Q: The target is a type II toxin-antitoxin system RelE/ParE family toxin, with this sequence: MKFDFHEEAEKEFFATIEYYEECQIGLGLRFSKEVYATIQRICEYPHAWSQIDPKTRRCLTTRFPYGILYRITENKILIMAVMNLFRKPGYWKNR

The starting design is an 88-residue minibinder: DFLLKFLDSLIRRLERALERYTREGGPSRRSKRRFRRTVRRIKRLFRIILRLLFEESGVDVEETDRLAEEIEEEFFRRFEERYGFELE

A model of the two together, with the target as the first chain:
């Protein structure tokens, strides 16, 4: 199944890569690999992951405290957020 | 491929940054400083996404770093030449 990023989710992704790379050289790359692997799991099994509201599902990254929030529309996955799990829930609902 | 979409997105961000710079008055020191900062951030992300692309394609880790650096430097060298910028 194909995927795309909501513009704000992509901003979150790139900002988080920069954040981790500033913490430690190479850590941004490790984060990006984890997100990519998580998205591959979502695309392979779109309905396997927990719903968090009527339209939105969440698949957790393995080694980082992040959830990949997505919606399924007409054979397309739309990534709604790259969410730090310690952040206030619900901010993506206006997207 | 998925990863090429991320590179495309970074290129579009670069284009939008250039457009804002030329529209907002261009030659002012503040405007130029903001643009250079944005380009530096995009260059870093571009290199990281290239590393991701090469590693997912099976390229050896040491070679990944070298290839990503070479491609990023050449791309941004061409960008600077085309638009007459010096990125310091």

How does it sit?

A: Two of its helices lie against a mostly helical face of the target. In helix 1, the binder's F2, L3, F6 and L10 cover an aromatic patch formed by target F3, F5, F13, F14 and Y36. In helix 2, the binder's L45, I48, I49 and L52 extend that nonpolar surface, while its R41, R44 and E55 form salt bridges with target E18, E22 and K33. All structures and outcomes here are computed, not measured.

Q: The first mutant is F2E, in helix 1, where the phenylalanine rests against target F3 and Y36. What happens?

A: It ranks higher and becomes the incumbent, the design to beat. The glutamate keeps target F3 and trades Y36 for K2. A negative charge may suit the neighborhood of that lysine, although no salt bridge appears.

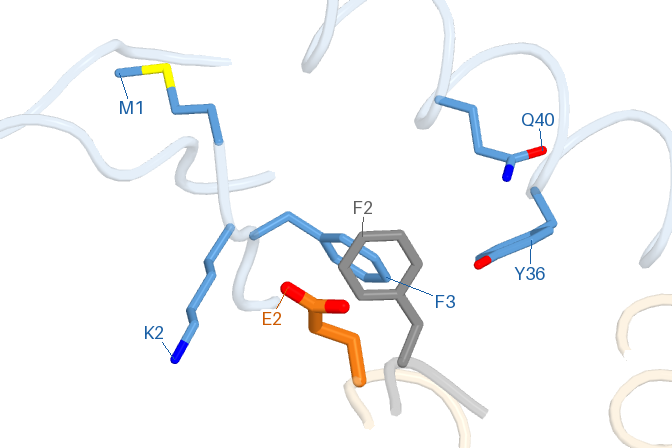
F2E, with the old side chain gray, the new one orange, and target M1, K2, F3, Y36 and Q40 blue. These views use one predicted model apiece and draw its polar contacts as dashes; the text goes by what most predictions agree on, which may be fewer bonds.

Q: What about R41A, replacing the helix 2 arginine that pairs with target E18?

A: The modelled interaction gets much weaker, so R41 stays. The mutant cannot be placed reliably on the target. Losing the charge pair may unsettle this particular design, but that need not make the pair indispensable.

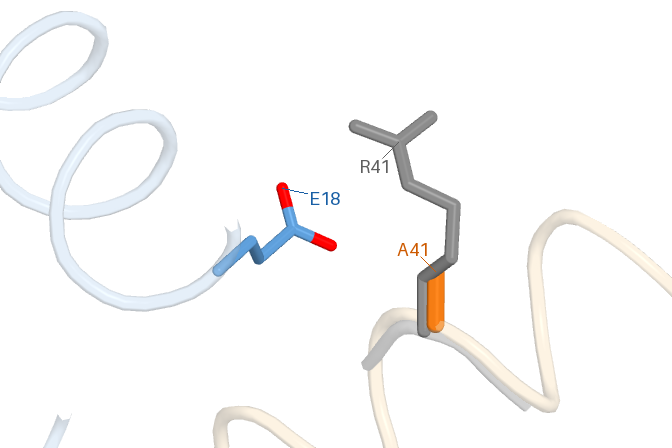
R41A near target E18, with the mutant laid onto the earlier design's pose.

Q: In L3W/E56L, one old residue is in helix 1 and the other in helix 2, and both touch target Y36. How does it fare?

A: It is a better predicted binder, and both replacements are kept. The binder's L56 still meets target Y36, while W3 spreads across target F3, F13, V35, Y36 and I39. The large indole plausibly fills a hydrophobic hollow that leucine only borders, though the two contributions cannot be separated.

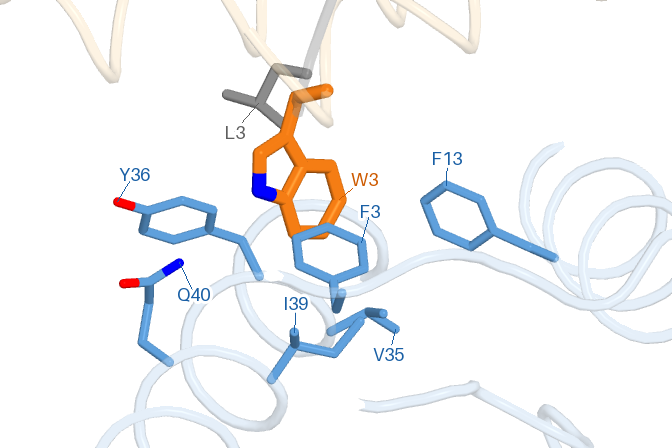
L3W among target F3, F13, V35, Y36, I39 and Q40.

Q: The binder's R13, in helix 1, now forms a salt bridge with target E10 and leans on F14. What does R13Y do?

A: The ranking is about the same, and the incumbent stands. Tyrosine hydrogen-bonds to target E10 and keeps the F14 contact, so it seems able to do both of arginine's jobs.

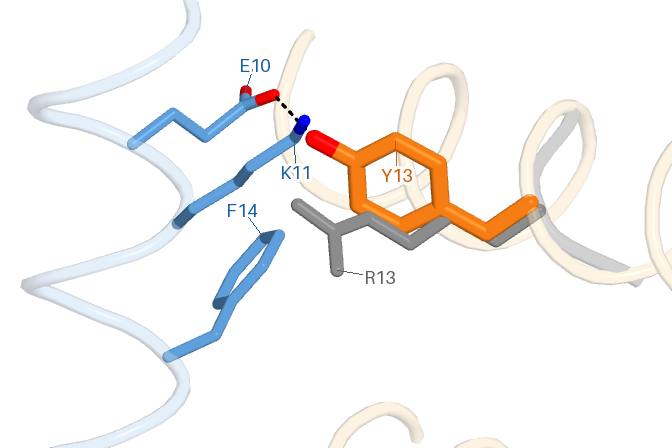
R13Y beside target E10, K11 and F14.

Q: And D1Y/L10I? The binder's D1, at the loose chain end, has no lasting target contact, and its L10, in helix 1, lies against target F14.

A: That pair is predicted to diminish binding and is dropped. Binder Y1 finds no steady partner and I10 still meets target F14, but W3 loses target V35 and L45 loses target E18. A β-branched isoleucine could shift the helix's seating, though the tyrosine may also contribute.

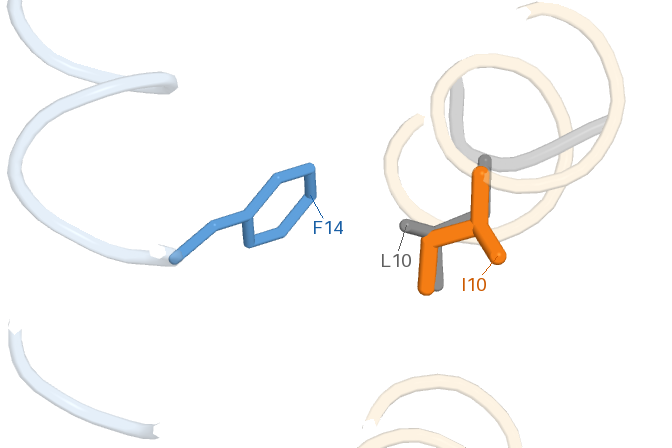
L10I next to target F14.

Q: F6Q/S9F alters helix 1, where F6 nestles among target F5, E10, F13 and F14, and S9 hydrogen-bonds to target E10 and touches F14. The result?

A: It ranks far lower and is discarded. No trustworthy bound arrangement emerges. Putting a polar amide into the aromatic cluster could be costly, as could swapping a small hydrogen-bonding residue for a bulky ring.

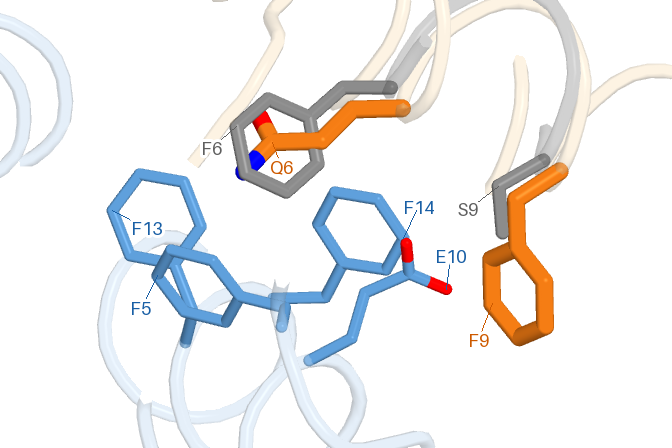
F6Q/S9F with target F5, E10, F13 and F14, the mutant laid onto the earlier design's pose.

Q: How about E2L, given that the glutamate touches target K2 and F3?

A: It is a much poorer predicted binder, so E2 remains. Leucine contacts target F3 and F5 but leaves K2. The binder's W3 loses target V35 and I39, while R41 lies closer against target E18. With both leucine and phenylalanine trailing glutamate, this position seems to favor charge over hydrophobic bulk.

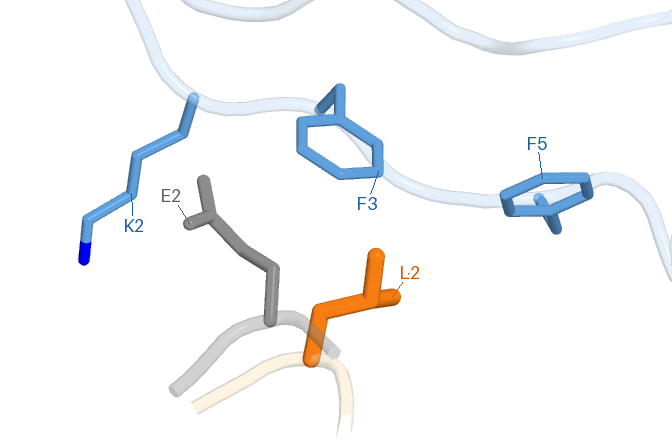
E2L beside target K2, F3 and F5.

Q: E2Q/F6Y changes that same glutamate, by target K2 and F3, and the phenylalanine among target F5, E10, F13 and F14. What follows?

A: The modelled interaction becomes far weaker, and neither is adopted. The mutant's placement is too uncertain to read contacts from. Glutamine removes the charge near target K2, and tyrosine may force a hydroxyl into a tight, largely nonpolar space. Either could be responsible.

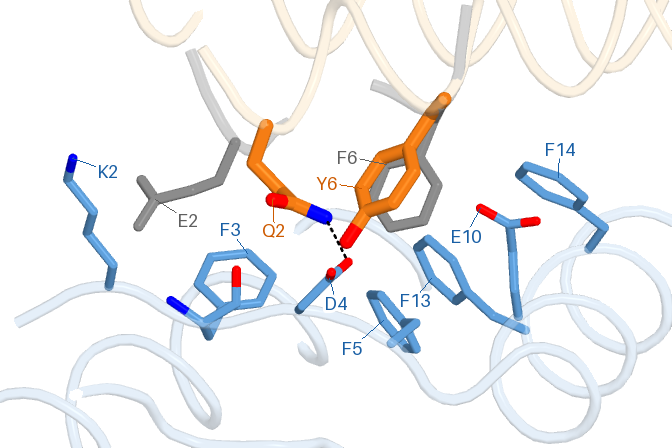
E2Q/F6Y with target K2, F3, D4, F5, E10, F13 and F14.

Q: In helix 2, I49 only grazes target F13, F14 and I17. What comes of I49L?

A: Predicted binding is essentially unchanged, and I49 stays. Leucine settles against target F14 without evident benefit, suggesting that either aliphatic shape fits.

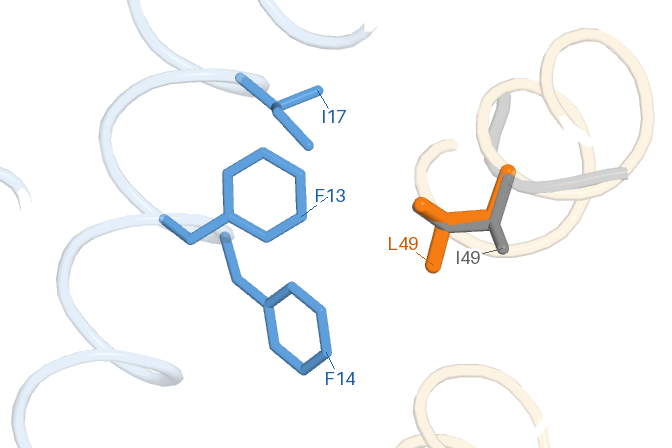
I49L near target F13, F14 and I17.

Q: Consider F6L/R41A. The phenylalanine contacts target F5, E10, F13 and F14, and the arginine bridges to target E18.

A: It ranks about level with the incumbent, which is retained. Binder L6 keeps the same partners, W3 gains target F5, and A41 scarcely reaches target E18. Since R41A alone does so poorly earlier, its cost evidently depends on context. L6, or the W3 and L56 acquired since, may compensate.

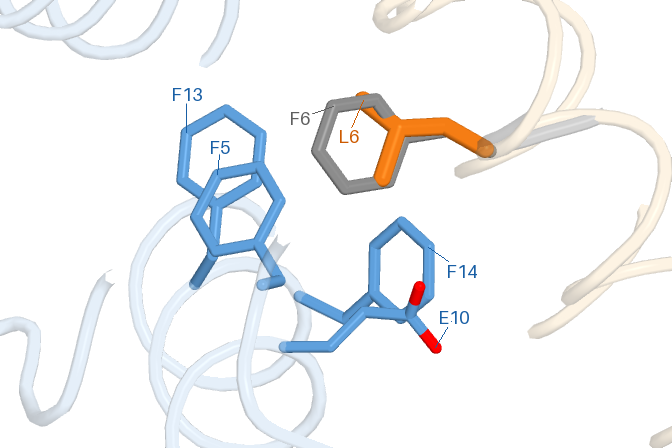
F6L among target F5, E10, F13 and F14.

Q: What of E2H/S9E? The binder's E2 touches target K2 and F3, and its S9 hydrogen-bonds to target E10 and touches F14.

A: This is predicted to diminish binding sharply, and it is set aside. Binder H2 keeps only target F3, and E9 presses a negative charge against target E10, although R41 adds contact with target E18. Repulsion and the lost contact with the lysine are both plausible causes.

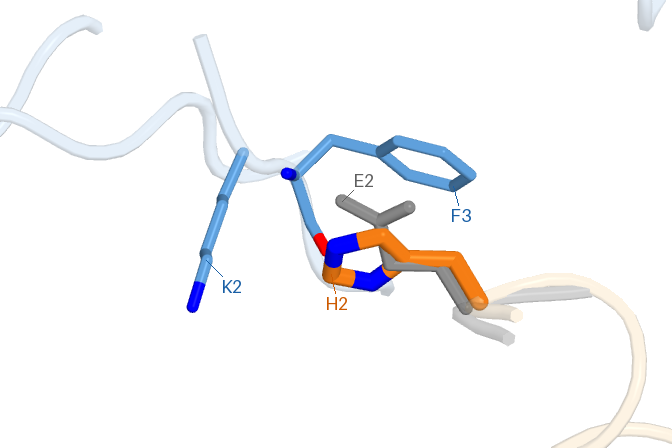
E2H beside target K2 and F3.

Q: R44G/E55L replaces the helix 2 residues that form salt bridges with target E22 and K33, respectively. Where does it rank?

A: Far lower, so the incumbent holds. Binder G44 has no stable contact, and L55 turns to target L29. That nonpolar contact apparently cannot offset the lost charge pairs, and glycine may also loosen the helix.

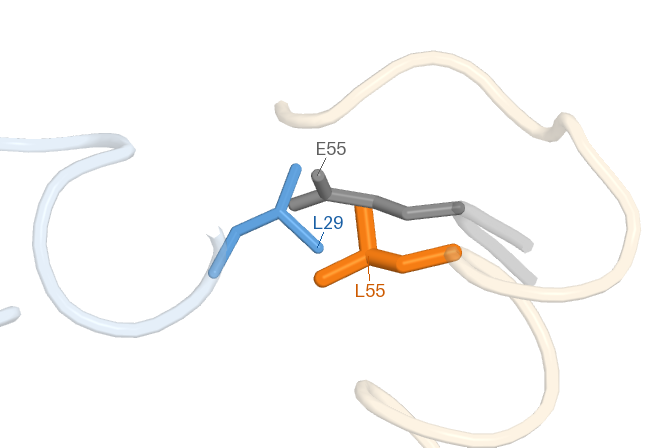
E55L near target L29, with the old binder laid onto the new pose.

Q: Also in helix 2, L45 lies across target F14, I17 and E18, and L56 meets target Y36. What does L45I/L56S give?

A: A far poorer predicted binder, which is not kept. Binder I45 retains only target F14, and S56 still touches target Y36. Binder W3 loses target V35, while R41 gains contact with target E18. Isoleucine probably lacks leucine's reach here, and serine offers the tyrosine ring little nonpolar surface.

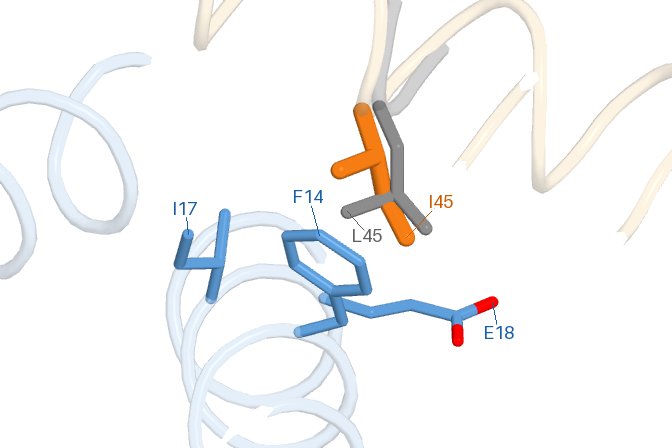
L45I beside target F14, I17 and E18.

Q: And D1H, replacing the terminal aspartate that has no steady partner?

A: The ranking hardly moves, and D1 stays. Histidine just brushes target Y36, probably too lightly to matter.

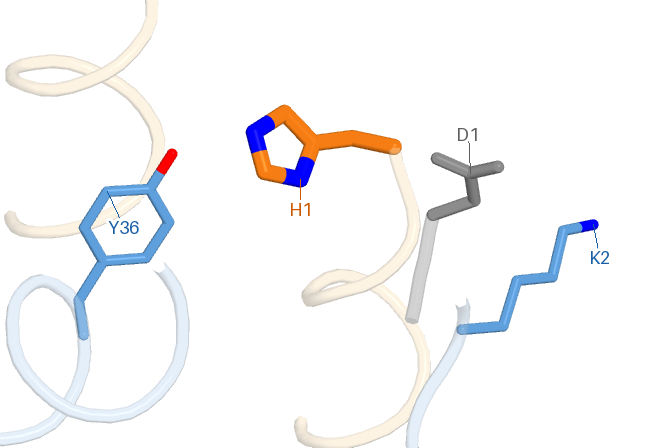
D1H near target K2 and Y36.

Q: S9M/E55L changes the serine that contacts target E10 and F14 and the glutamate paired with target K33. How does that go?

A: The modelled interaction weakens greatly, and both are rejected. Binder M9 touches target F5, E10 and F14 without the hydrogen bond, and L55 again meets target L29. The binder's K5 and F6 pick up target F3, with K5 hydrogen-bonding to its backbone, while W3 loses target F3, F13 and V35. Methionine may push helix 1 out of position, but the missing salt bridge could matter too.

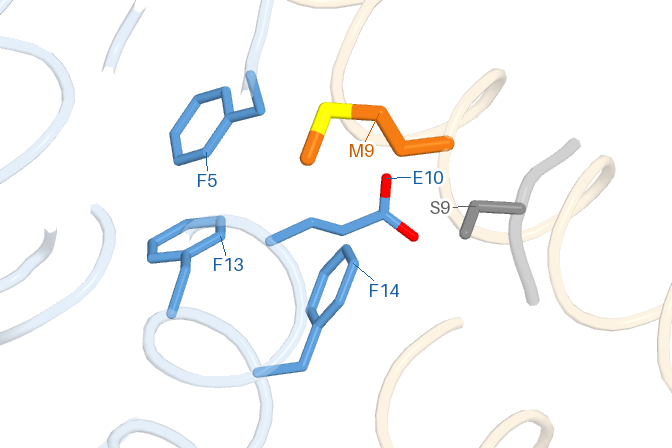
S9M among target F5, E10, F13 and F14.

Q: In F6L/D8K, both in helix 1, the phenylalanine sits among target F5, E10, F13 and F14, and the aspartate has no consistent target contact. The outcome?

A: It is predicted to boost binding and becomes the incumbent. Binder L6 keeps the same neighbors, and K8 stays clear of the target. Binder W3 gains target F5 and R44 gains target E21, while S9 leaves target F14. The smaller leucine may make room for the tryptophan, as the same W3 contact appears with F6L/R41A. Contacts do not explain any part K8 plays, and neither replacement is tested alone.

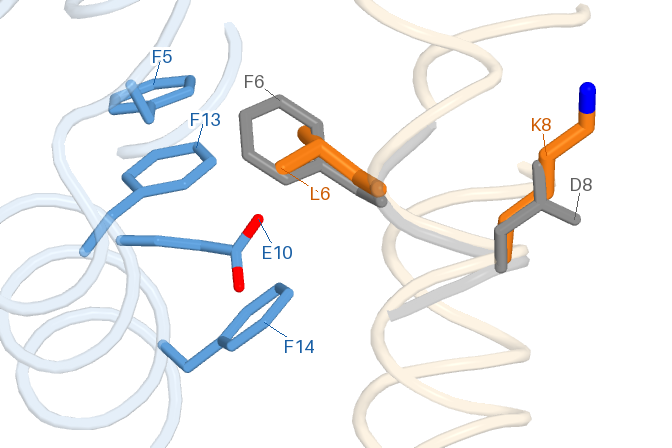
F6L/D8K with target F5, E10, F13 and F14.

Q: What about R13Y/E72A? The arginine bridges to target E10 and touches F14, while E72, in helix 3, makes no steady target contact.

A: Predicted binding stays much the same, so neither is carried forward. Binder Y13 again hydrogen-bonds to target E10 and touches F14, A72 remains uninvolved, and R16 gains a salt bridge with target E7. Tyrosine again looks like an even exchange.

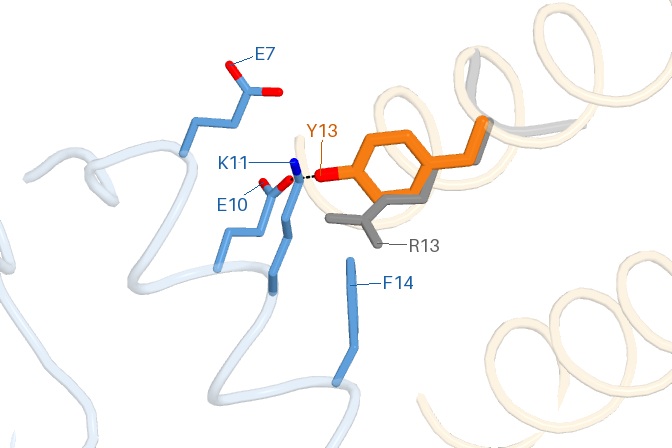
R13Y with target E7, E10, K11 and F14.

Q: Which design is best overall?

A: The one carrying F2E/L3W/F6L/D8K/E56L: DEWLKLLKSLIRRLERALERYTREGGPSRRSKRRFRRTVRRIKRLFRIILRLLFELSGVDVEETDRLAEEIEEEFFRRFEERYGFELE

It ranks far higher than the start, and its interface is predicted with confidence. Its E2 also hydrogen-bonds to the backbone of target F3.

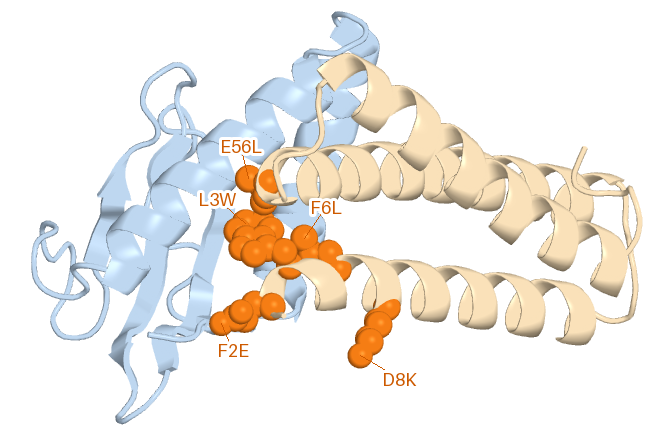
The final complex, with the target pale blue, the binder pale orange, and side chains that differ from the start as orange spheres.

Q: So what does this target want from a binder?

A: The predictions favor a well-fitted hydrophobic center with complementary polar edges. In the binder's helix 1, that means tryptophan at 3, reaching target F3, F5, F13, V35, Y36 and I39, and leucines at 6 and 10 against target F14. In helix 2, the best design uses L45, I48, L52 and L56 to cover the surface from target F14 and I17 through L29 to Y36, while position 49 accepts isoleucine or leucine.

At the edges, the predictions favor glutamate at binder position 2 near target K2, and serine at 9 and arginine or tyrosine at 13 facing target E10. They also favor keeping the binder's R41, R44 and E55 opposite target E18, E22 and K33, although R41 is dispensable in one context.

The clearest thing to avoid is a hydrophobic residue at binder position 2. On the evidence of paired replacements only, the predictions also disfavor polar groups at 6, bulk or negative charge at 9, β-branching at 10 or 45, glycine at 44, leucine at 55 and serine at 56.